Researcher: This site on the target, Mobile element protein, mixes exposed hydrophobic side chains with charges of both signs and open loop backbone. An antibody has to cover the greasy parts without leaving polar groups buried and unpartnered.

The target is: MAETTLFVGIDVAKAKFDVALLTTEGKYHSKAFPNHPVGYRQFVAWLGRYEAREAHLCMEATGAYGRNLARYLSQQQLLVSVVNPAQIHAFGKTELTRAKTDKADARLIARYCRMHRPAAWVSPAEEIVALQALI

The starting antibody Fv is: VH: EVQLQESGPSLVKPSQTLSLTCSVTGVSIKKFRSNWIRKFPGNKFEYMGYIILRGYTNYNPSLKSRISFTRDTSKNQFYLKLNSVTTEDTATYYCAIGVIQIWGAGTTVTVSS VL: DVVMTQSPVSLPVSLGDQASISCRSSQSLLIFTGDNYLHWFLQKPGQSPKLLIYKASERLSGVPDRFSGSGSGTDFTFKISRVEAEDLGVYFCFQQTHSPYTFGGGTKLEIK

Modelled complex:
């Protein structure tokens, strides 16, 4: 099983984050969660309801607001990518005809993730510490 | 103690597929990146890519889809296949886990007629 | 690809000297967390590489404190405050910010 068929775009703001699950049929399931640990747990539970814990999750590198969420998702062994906003912006311009009807940043990010399959973000510090503890 | 050991052929003919196995003891590979790196004659390293989380892979684009990684967490092993090899693929191949923190001893593969 | 340029290529020293190795990247290695994903390895003859410093300045547990790393963005420095015989070998920087990940060309630390 080398490829996932489910993709989630995550648009992080200071107080909340919006998600869009892109299904194999091209439909979206959207929801917002508080940007703190309770919201992180709620989001992972929400992924479970859609049997989407194996989805490829993708978010923009938007300063400090996404930092804790990205770490939490990585710790949960979820596949998460953190992508330069300029790449998301450039992708949106490439989709100009299609993007005219879609203003949701989370949906655009989900489509970017499906198209480009960006590299997984893994925190080196957490991985190193975990291996050192086993030695 | 954690140990990694590469195994596979030391000589492969051009156009064949190179297959290598990394066997890991002392830690489960489930939660860590499983990496392949090679060192060419002349002491130049090339990061080949990794496999993680249910088989998701990230490959160096220079390998032009000739490469595939798989793993078997029940045997605690991960695998490299490199198709259509040429003499330019002659190198010492290393497996590594994590942030390439723990490396195998390396296995030298020569591609020659 | 991000080009990693190490200097010098060869660094002859006397035991007890300070050694300093430079690593420059063609693109910034700073990520959204504020970290730089730049790591330093030592490979001794006949051995596999050993990780010494990760994220530019963090010493791996068990690595002597005479080893240090510094820098941010595109310019990074690795230092040994007092070179010992077991420190001889080839040092590599390695960036993990931009795919594909890339190594520097190496710096051979050797006795004068």
């Amino acid at each position: 099983m080398a490829e996932t068929t489910l993709f989630v775009g995550i648009d992080v703001a200071k107080a909340k984050f919006d998600v869009a699950l892109l299904t194999t049929e091209g439909k979206y399931h959207s929801k917002a969660f508080p940007n703190h640990p309770v919201g992180y747990r709620q989001f992972v539970a929400w992924l479970g309801r859609y049997e989407a814990r194996e989805a490829h999750l993708c978010m923009e590198a938007t300063g400090a607001y996404g930092r804790n969420l990205a770490r939490y998702l990585s710790q949960q062994q979820l596949l998460v990518s953190v992508v330069n906003p300029a790449q998301i912006h450039a992708f949106g311009k490439t989709e100009l005809t299609r993007a005219k009807t879609d203003k949701a940043d989370a949906r655009l990010i989900a489509r970017y993730c499906r198209m480009h399959r960006p590299a997984a973000w893994v925190s080196p510090a957490e991985e190193i510490v975990a291996l050192q503890a086993l030695i | 103690e954690v140990q990694l050991q590469e195994s596979g052929p030391s000589l492969v003919k051009p156009s064949q597929t190179l297959s290598l196995t990394c066997s890991v003891t002392g830690v489960s590979i489930k939660k860590f990146r499983s990496n392949w790196i090679r060192k060419f004659p002349g002491n130049k390293f090339e990061y080949m890519g990794y496999i993680i989380l249910r088989g998701y892979t990230n490959y160096n684009p220079s390998l032009k889809s000739r490469i595939s990684f798989t793993r078997d967490t029940s045997k605690n092993q991960f695998y490299l296949k490199l198709n259509s090899v040429t003499t330019e693929d002659t190198a010492t191949y290393y497996c590594a886990i994590g942030v390439i923190q723990i490396w195998g001893a390396g296995t030298t593969v020569t591609v020659s007629s | 690809d991000v080009v990693m340029t190490q200097s010098p290529v060869s660094l002859p020293v006397s035991l007890g000297d300070q050694a300093s190795i430079s690593c420059r990247s063609s693109q910034s290695l700073l990520i959204f967390t504020g970290d730089n994903y730049l790591h330093w390895f030592l490979q001794k003859p006949g051995q596999s590489p050993k990780l010494l410093i990760y994220k530019a300045s963090e010493r791996l547990s068990g690595v002597p404190d005479r080893f240090s790393g510094s820098g941010s963005g595109t310019d990074f420095t690795f230092k040994i405050s007092r070179v010992e015989a077991e420190d001889l070998g080839v040092y590599f920087c390695f960036q993990q910010t931009h795919s594909p990940y890339t190594f520097g060309g190496g710096t051979k630390l050797e006795i004068k």

Modeller: The structures and binding effects here all come from computation, with nothing measured in the laboratory. Residues are numbered sequentially along each chain. Each variant is built from and compared with the best design so far, called the reference.

Researcher: What happens with light-chain threonine 33 to lysine, in CDR-L1?

Modeller: It is predicted to strengthen binding greatly, and it becomes the reference. The threonine rests against target Arg67, whereas the lysine lies against target Gly63 and makes a backbone hydrogen bond to Arg67. A better seating of the loop may be the reason, since lysine and arginine offer each other no charge attraction. Elsewhere, heavy-chain Val99 gains a backbone hydrogen bond to target Glu127, while heavy-chain Arg33 loses its salt bridge to that residue.

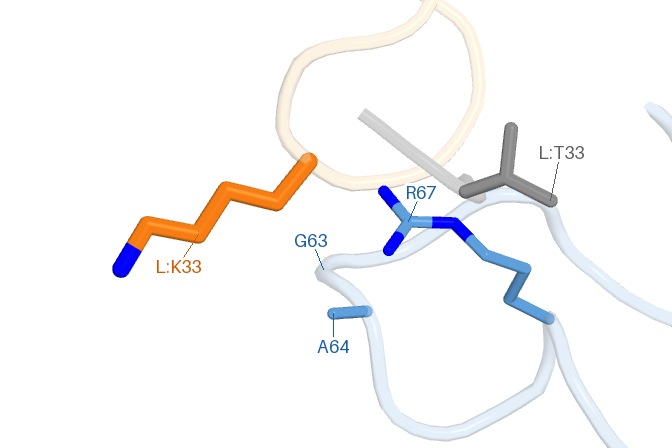
Light-chain threonine 33 to lysine, with the old binder laid onto the new pose, the old side chain gray, the new one orange, and target Gly63, Ala64 and Arg67 blue. Throughout, dashed lines are the polar contacts of just the one model drawn; the text follows the consensus of the predictions, so the two can differ.

Researcher: And next door, light-chain phenylalanine 32 to lysine?

Modeller: The modelled interface deteriorates sharply, so the phenylalanine stays. Its ring sits among target Met59, Gly66, Arg67, Ala70, Val82 and Trp121. The variant cannot be placed reliably, so its contacts are unknown, but a largely nonpolar patch bordered by arginine is plausibly a poor home for a positive charge.

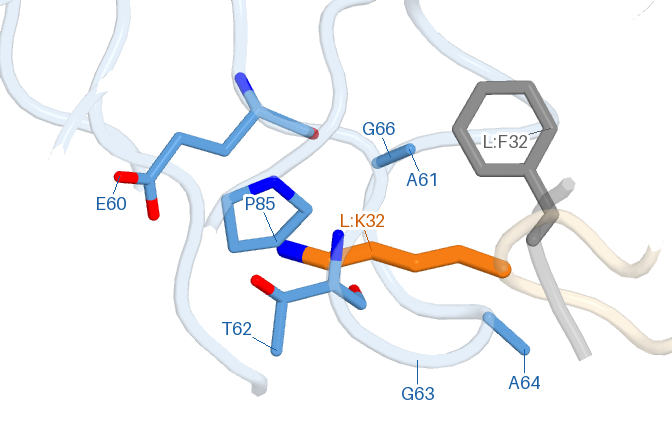
Light-chain phenylalanine 32 to lysine, laid onto the earlier design's pose, near target Ala61, Gly63 and Gly66.

Researcher: What about light-chain leucine 30 to glutamate, isoleucine 31 to leucine and tyrosine 101 to phenylalanine together?

Modeller: They are expected to help, and all three join Lys33 in the reference. Light-chain Leu31 keeps the contact with target Val82 and adds Ala61, perhaps because its different branching fits that surface. Position 30 has no persistent target contact before or after, and position 101 gives up a faint touch on target Ala119 and Ala120. The salt bridge from heavy-chain Arg33 to target Glu127 also returns. No single mutation can take the credit.

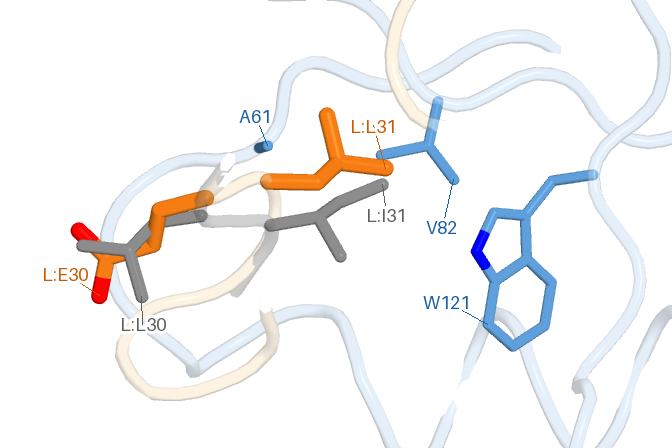
Light-chain isoleucine 31 to leucine and leucine 30 to glutamate, with target Ala61, Val82 and Trp121.

Researcher: How does a variant with heavy-chain phenylalanine 32 to methionine, tyrosine 56 to aspartate and glycine 98 to aspartate fare?

Modeller: It is predicted to destabilize the complex severely and is dropped. In CDR-H1, Phe32 covers target Glu127, Ala130 and Leu131, but methionine keeps only Leu131. In CDR-H2, Asp56 still meets target Leu79 but loses the tyrosine's contact with His56 and its hydrogen bonds to the backbone of Arg117 and Pro118. In CDR-H3, Asp98 brings a negative charge beside target Glu127, which loses its bonds to heavy-chain Arg33. Lost contacts and repulsion could both contribute.

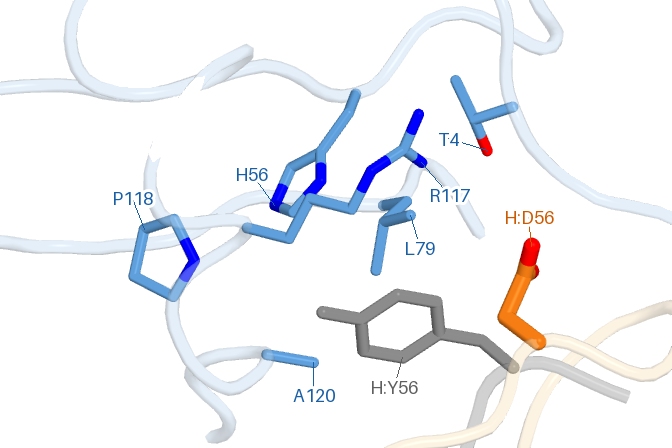
Heavy-chain tyrosine 56 to aspartate, with target His56, Leu79, Arg117 and Pro118.

Researcher: What does heavy-chain lysine 30 to serine do?

Modeller: Predicted binding is essentially unchanged, and the reference keeps lysine. Either residue only grazes target Gln77, which suggests that this CDR-H1 side chain contributes little.

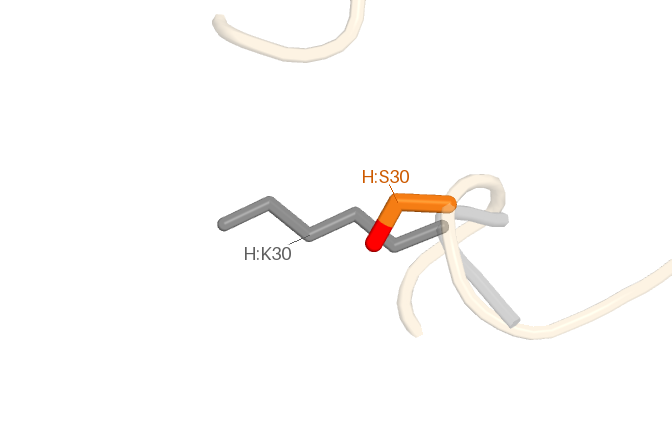
Heavy-chain lysine 30 to serine, with no target residue close enough to draw.

Researcher: Suppose heavy-chain isoleucine 100 to leucine and glutamine 101 to phenylalanine come with light-chain leucine 60 to isoleucine?

Modeller: That combination is expected to hurt and is not kept. Heavy-chain Leu100 gains contact with target Pro124 and Ile128, but Phe101 finds no steady partner, whereas the glutamine touches target Ile128 and Leu131 and hydrogen-bonds to the Ile128 backbone. Light-chain residue 60 shifts from target Gln132 to Ile128, and heavy-chain Arg33 loses its bonds to target Glu127. CDR-H3 may be settling less favorably despite its added hydrophobic surface.

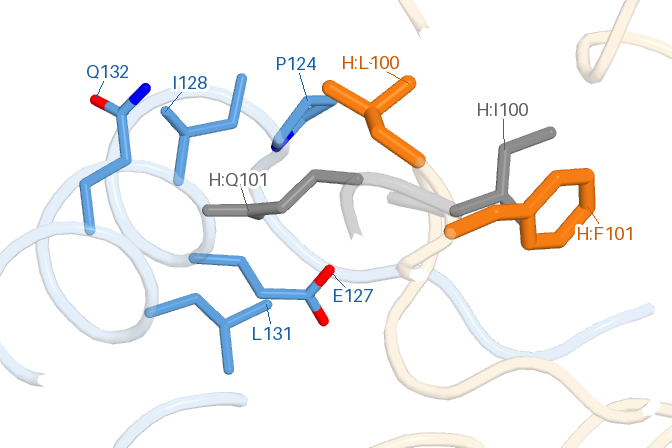
Heavy-chain glutamine 101 to phenylalanine and isoleucine 100 to leucine, with target Pro124, Ile128 and Leu131.

Researcher: And heavy-chain phenylalanine 32 to tyrosine?

Modeller: The modelled interface comes out about level, so phenylalanine remains. The tyrosine still lies against target Glu127 and Leu131, though no longer Ala130. Heavy-chain Arg33 again loses its salt bridge and backbone hydrogen bond to target Glu127, so that loss alone probably does not explain the setbacks in other variants.

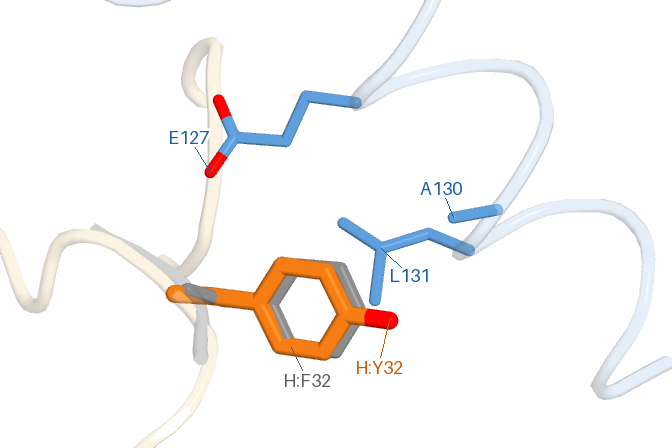
Heavy-chain phenylalanine 32 to tyrosine, with target Glu127, Ala130 and Leu131.

Researcher: What comes of light-chain phenylalanine 32 to leucine?

Modeller: It is predicted to weaken binding, and the reference stands. Leucine retains target Ala61, Arg67, Val82 and Trp121 and adds a backbone hydrogen bond to Arg67, but it misses Gly66 and Ala70. The heavy-chain Arg33 salt bridge also goes. Being hydrophobic seems insufficient here: the broad ring probably fills the space more completely.

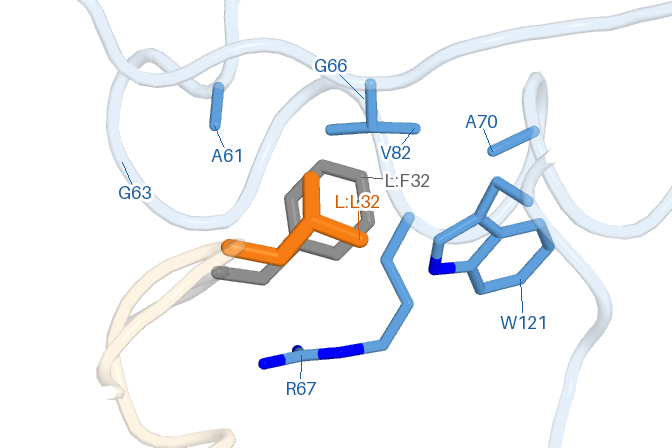
Light-chain phenylalanine 32 to leucine, with target Ala61, Gly66, Arg67, Ala70, Val82 and Trp121.

Researcher: How about heavy-chain tyrosine 56 to phenylalanine and glutamine 101 to valine, plus light-chain leucine 31 to phenylalanine?

Modeller: The modelled interface deteriorates, and none is carried forward. Without the hydroxyl, heavy-chain Phe56 loses the hydrogen bonds to the backbone of target Arg117 and Pro118, though it keeps His56 and Leu79 and adds Ala119 and Ala120. Heavy-chain Val101 preserves the nonpolar contacts but loses the bond to the target Ile128 backbone, and nearby Val99 lets go of target Pro124 and Glu127. Light-chain Phe31 trades target Ala61 for Trp121. The missing hydrogen bonds are a plausible cost, but the mutations cannot be separated.

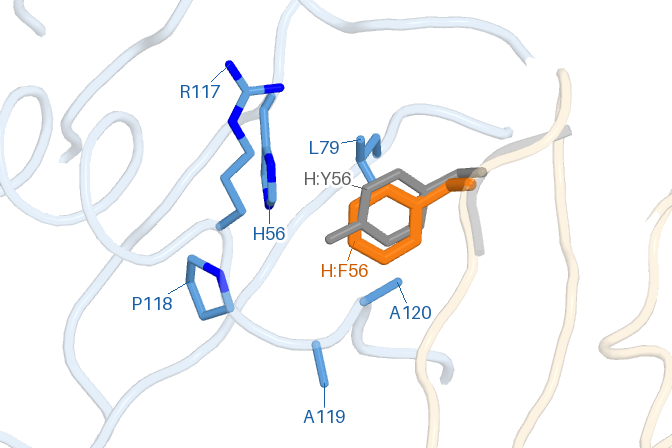
Heavy-chain tyrosine 56 to phenylalanine, with target His56, Leu79 and Arg117 through Ala120.

Researcher: What is the effect of light-chain leucine 60 to threonine, in CDR-L2?

Modeller: It is expected to make little difference, and leucine stays. The contact with target Gln132 gives way to a slight brush with Ile128, while heavy-chain Gln101 moves its hydrogen bond from the backbone of target Ile128 to that of Glu127. This edge of the interface appears tolerant.

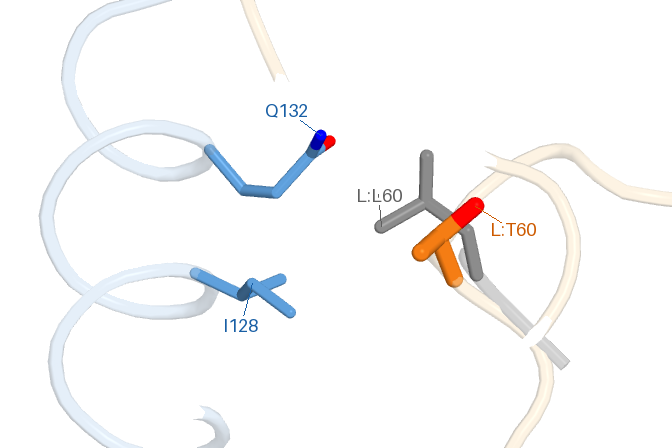
Light-chain leucine 60 to threonine, with target Ile128 and Gln132.

Researcher: And heavy-chain glutamine 101 to aspartate?

Modeller: The predicted stability of the complex hardly moves, so the reference is unchanged. Aspartate stays against target Ile128 but gives up the bond to its backbone and the contact with Leu131. Elsewhere, heavy-chain Tyr59 picks up target Met1. The glutamine's hydrogen bond therefore looks dispensable.

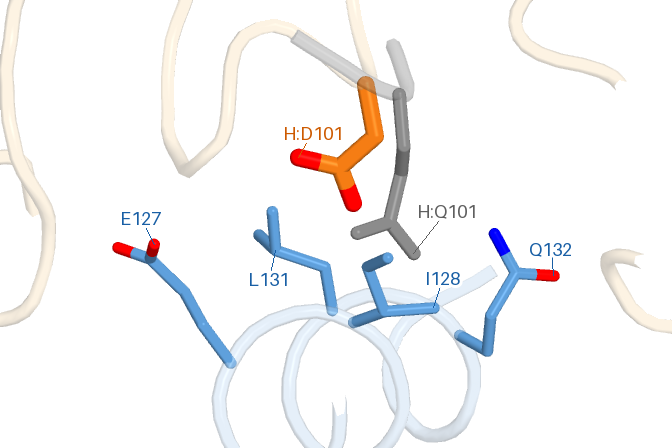
Heavy-chain glutamine 101 to aspartate, with target Glu127, Ile128, Leu131 and Gln132.

Researcher: What about heavy-chain arginine 54 to threonine, with light-chain lysine 33 to aspartate and tyrosine 54 to isoleucine?

Modeller: This variant is predicted to weaken binding greatly and is set aside. Heavy-chain Thr54 loses the arginine's salt bridge to target Glu54 and its hydrogen bond to the Gln77 backbone. Light-chain Asp33 touches target Arg67 and keeps the backbone hydrogen bond to it, but loses Gly63, including a bond between their backbones. In the light-chain framework, Ile54 holds target Ile128 but not Ala125. An acid beside arginine sounds attractive, yet no salt bridge appears there, and any of these losses could matter.

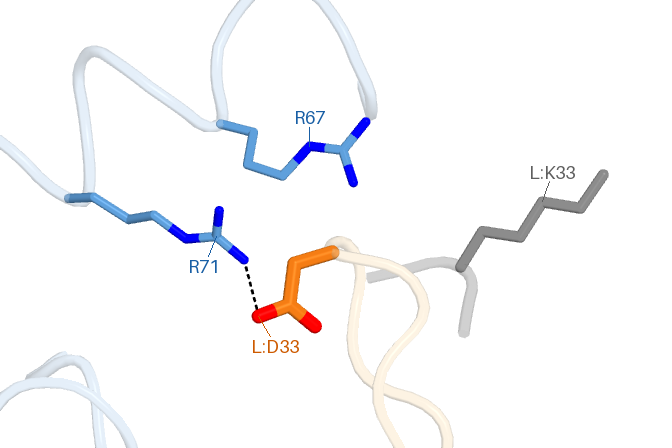
Light-chain lysine 33 to aspartate, with the old binder laid onto the new pose, near target Arg67 and Arg71.

Researcher: How does light-chain tyrosine 37 to lysine fare?

Modeller: It is expected to hurt, so tyrosine is retained. This CDR-L1 tyrosine hydrogen-bonds to target Trp121 and lies against both Trp121 and Pro124. Lysine keeps Pro124 and bonds to the backbone of target Val122, but leaves the tryptophan. A flexible chain probably cannot replace a flat ring against those cyclic side chains.

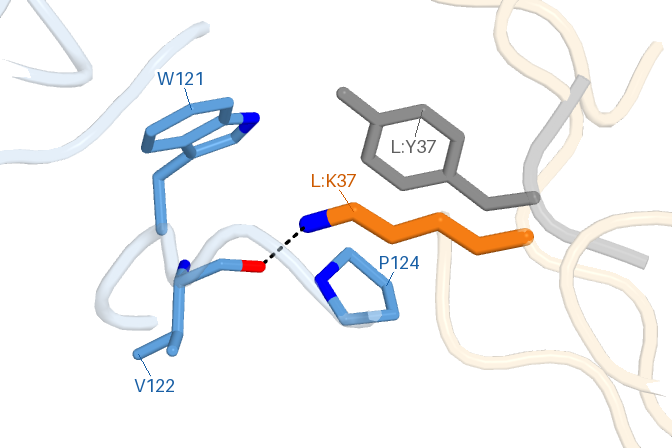
Light-chain tyrosine 37 to lysine, with target Trp121, Val122 and Pro124.

Researcher: What happens with light-chain phenylalanine 32 to arginine?

Modeller: It is predicted to destabilize the complex strongly and is not adopted. Arginine hydrogen-bonds to the backbone of target Gly63, but forfeits the ring's contacts and puts positive charge near target Arg67. Neighboring light-chain Lys33 also loses its hold on target Gly63 and Arg67. Together with the lysine and leucine variants, this points to a preference for a large, uncharged ring.

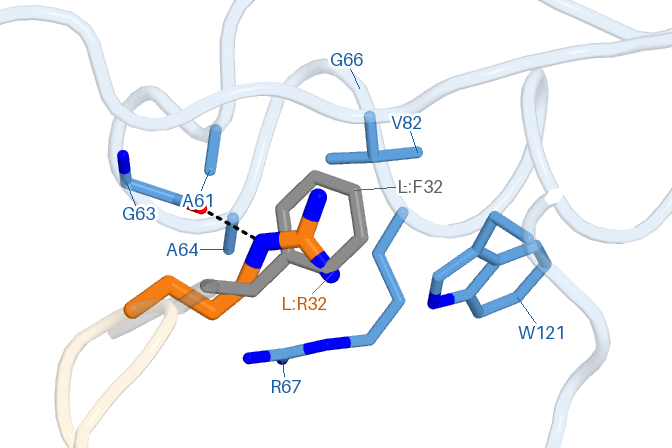
Light-chain phenylalanine 32 to arginine, with target Gly63, Arg67, Val82 and Trp121.

Researcher: And heavy-chain glutamine 101 to phenylalanine, with light-chain leucine 60 to isoleucine and glutamine 96 to asparagine?

Modeller: Predicted binding is about the same, and the reference holds. Heavy-chain Phe101 exchanges the glutamine's hydrogen bond for wider contact along target Ile128, Leu131, Gln132 and Ile135. Light-chain Ile60 moves from target Gln132 to Ile128, and light-chain position 96 has no lasting target contact either way. The earlier variant sharing the first two mutations also carries heavy-chain Leu100, which makes that leucine a suspect in its decline, although no variant isolates it.

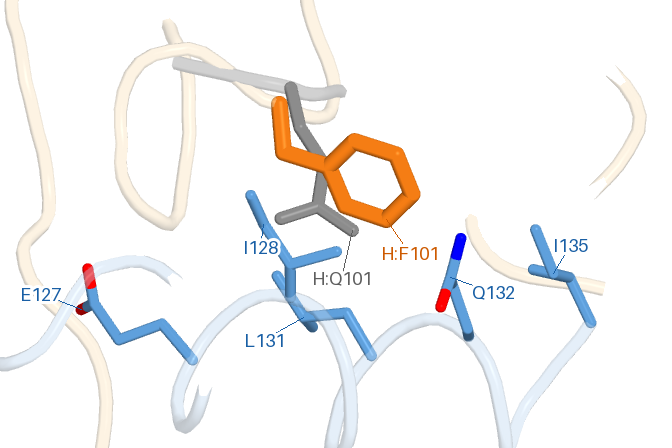
Heavy-chain glutamine 101 to phenylalanine, with target Ile128, Leu131, Gln132 and Ile135.

Researcher: Which design comes out best overall?

Modeller: The one with light-chain leucine 30 to glutamate, isoleucine 31 to leucine, threonine 33 to lysine and tyrosine 101 to phenylalanine, and an unchanged heavy chain. It is predicted to bind far better than the start, and its interface is modelled with confidence.

Its sequence is: VH: EVQLQESGPSLVKPSQTLSLTCSVTGVSIKKFRSNWIRKFPGNKFEYMGYIILRGYTNYNPSLKSRISFTRDTSKNQFYLKLNSVTTEDTATYYCAIGVIQIWGAGTTVTVSS VL: DVVMTQSPVSLPVSLGDQASISCRSSQSLELFKGDNYLHWFLQKPGQSPKLLIYKASERLSGVPDRFSGSGSGTDFTFKISRVEAEDLGVYFCFQQTHSPFTFGGGTKLEIK

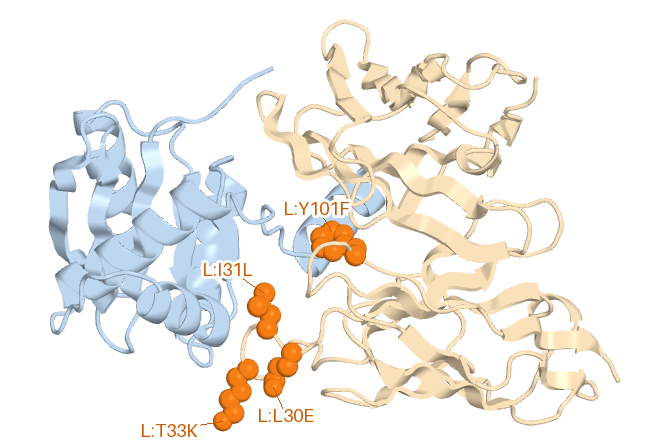
The whole final complex, with the target pale blue, the binder pale orange and the side chains that differ from the start as orange spheres.

Researcher: So what does this target want from a binder?

Modeller: The clearest predicted preferences lie in CDR-L1, where single mutations isolate them. They favor light-chain Phe32 in the patch around target Ala70, Val82 and Trp121, light-chain Lys33 against target Gly63 and Arg67, and light-chain Tyr37 against target Trp121 and Pro124.

With less certainty, because the mutations come in groups, they favor light-chain Leu31 by target Ala61 and Val82, heavy-chain Arg54 paired with target Glu54, and heavy-chain Tyr56 offering its hydroxyl to the target backbone. Either phenylalanine or tyrosine serves at heavy-chain 32, against the target helix bearing Leu131. Heavy-chain 30 and 101 and light-chain 60 tolerate some change without gaining from it.

The predictions argue against a positive charge or a smaller aliphatic side chain at light-chain 32, against lysine at light-chain 37 and, more tentatively, against an acid at heavy-chain 98 beside target Glu127. In CDR-L1 especially, they favor keeping a well-seated aromatic ring over trading it for a new hydrogen bond.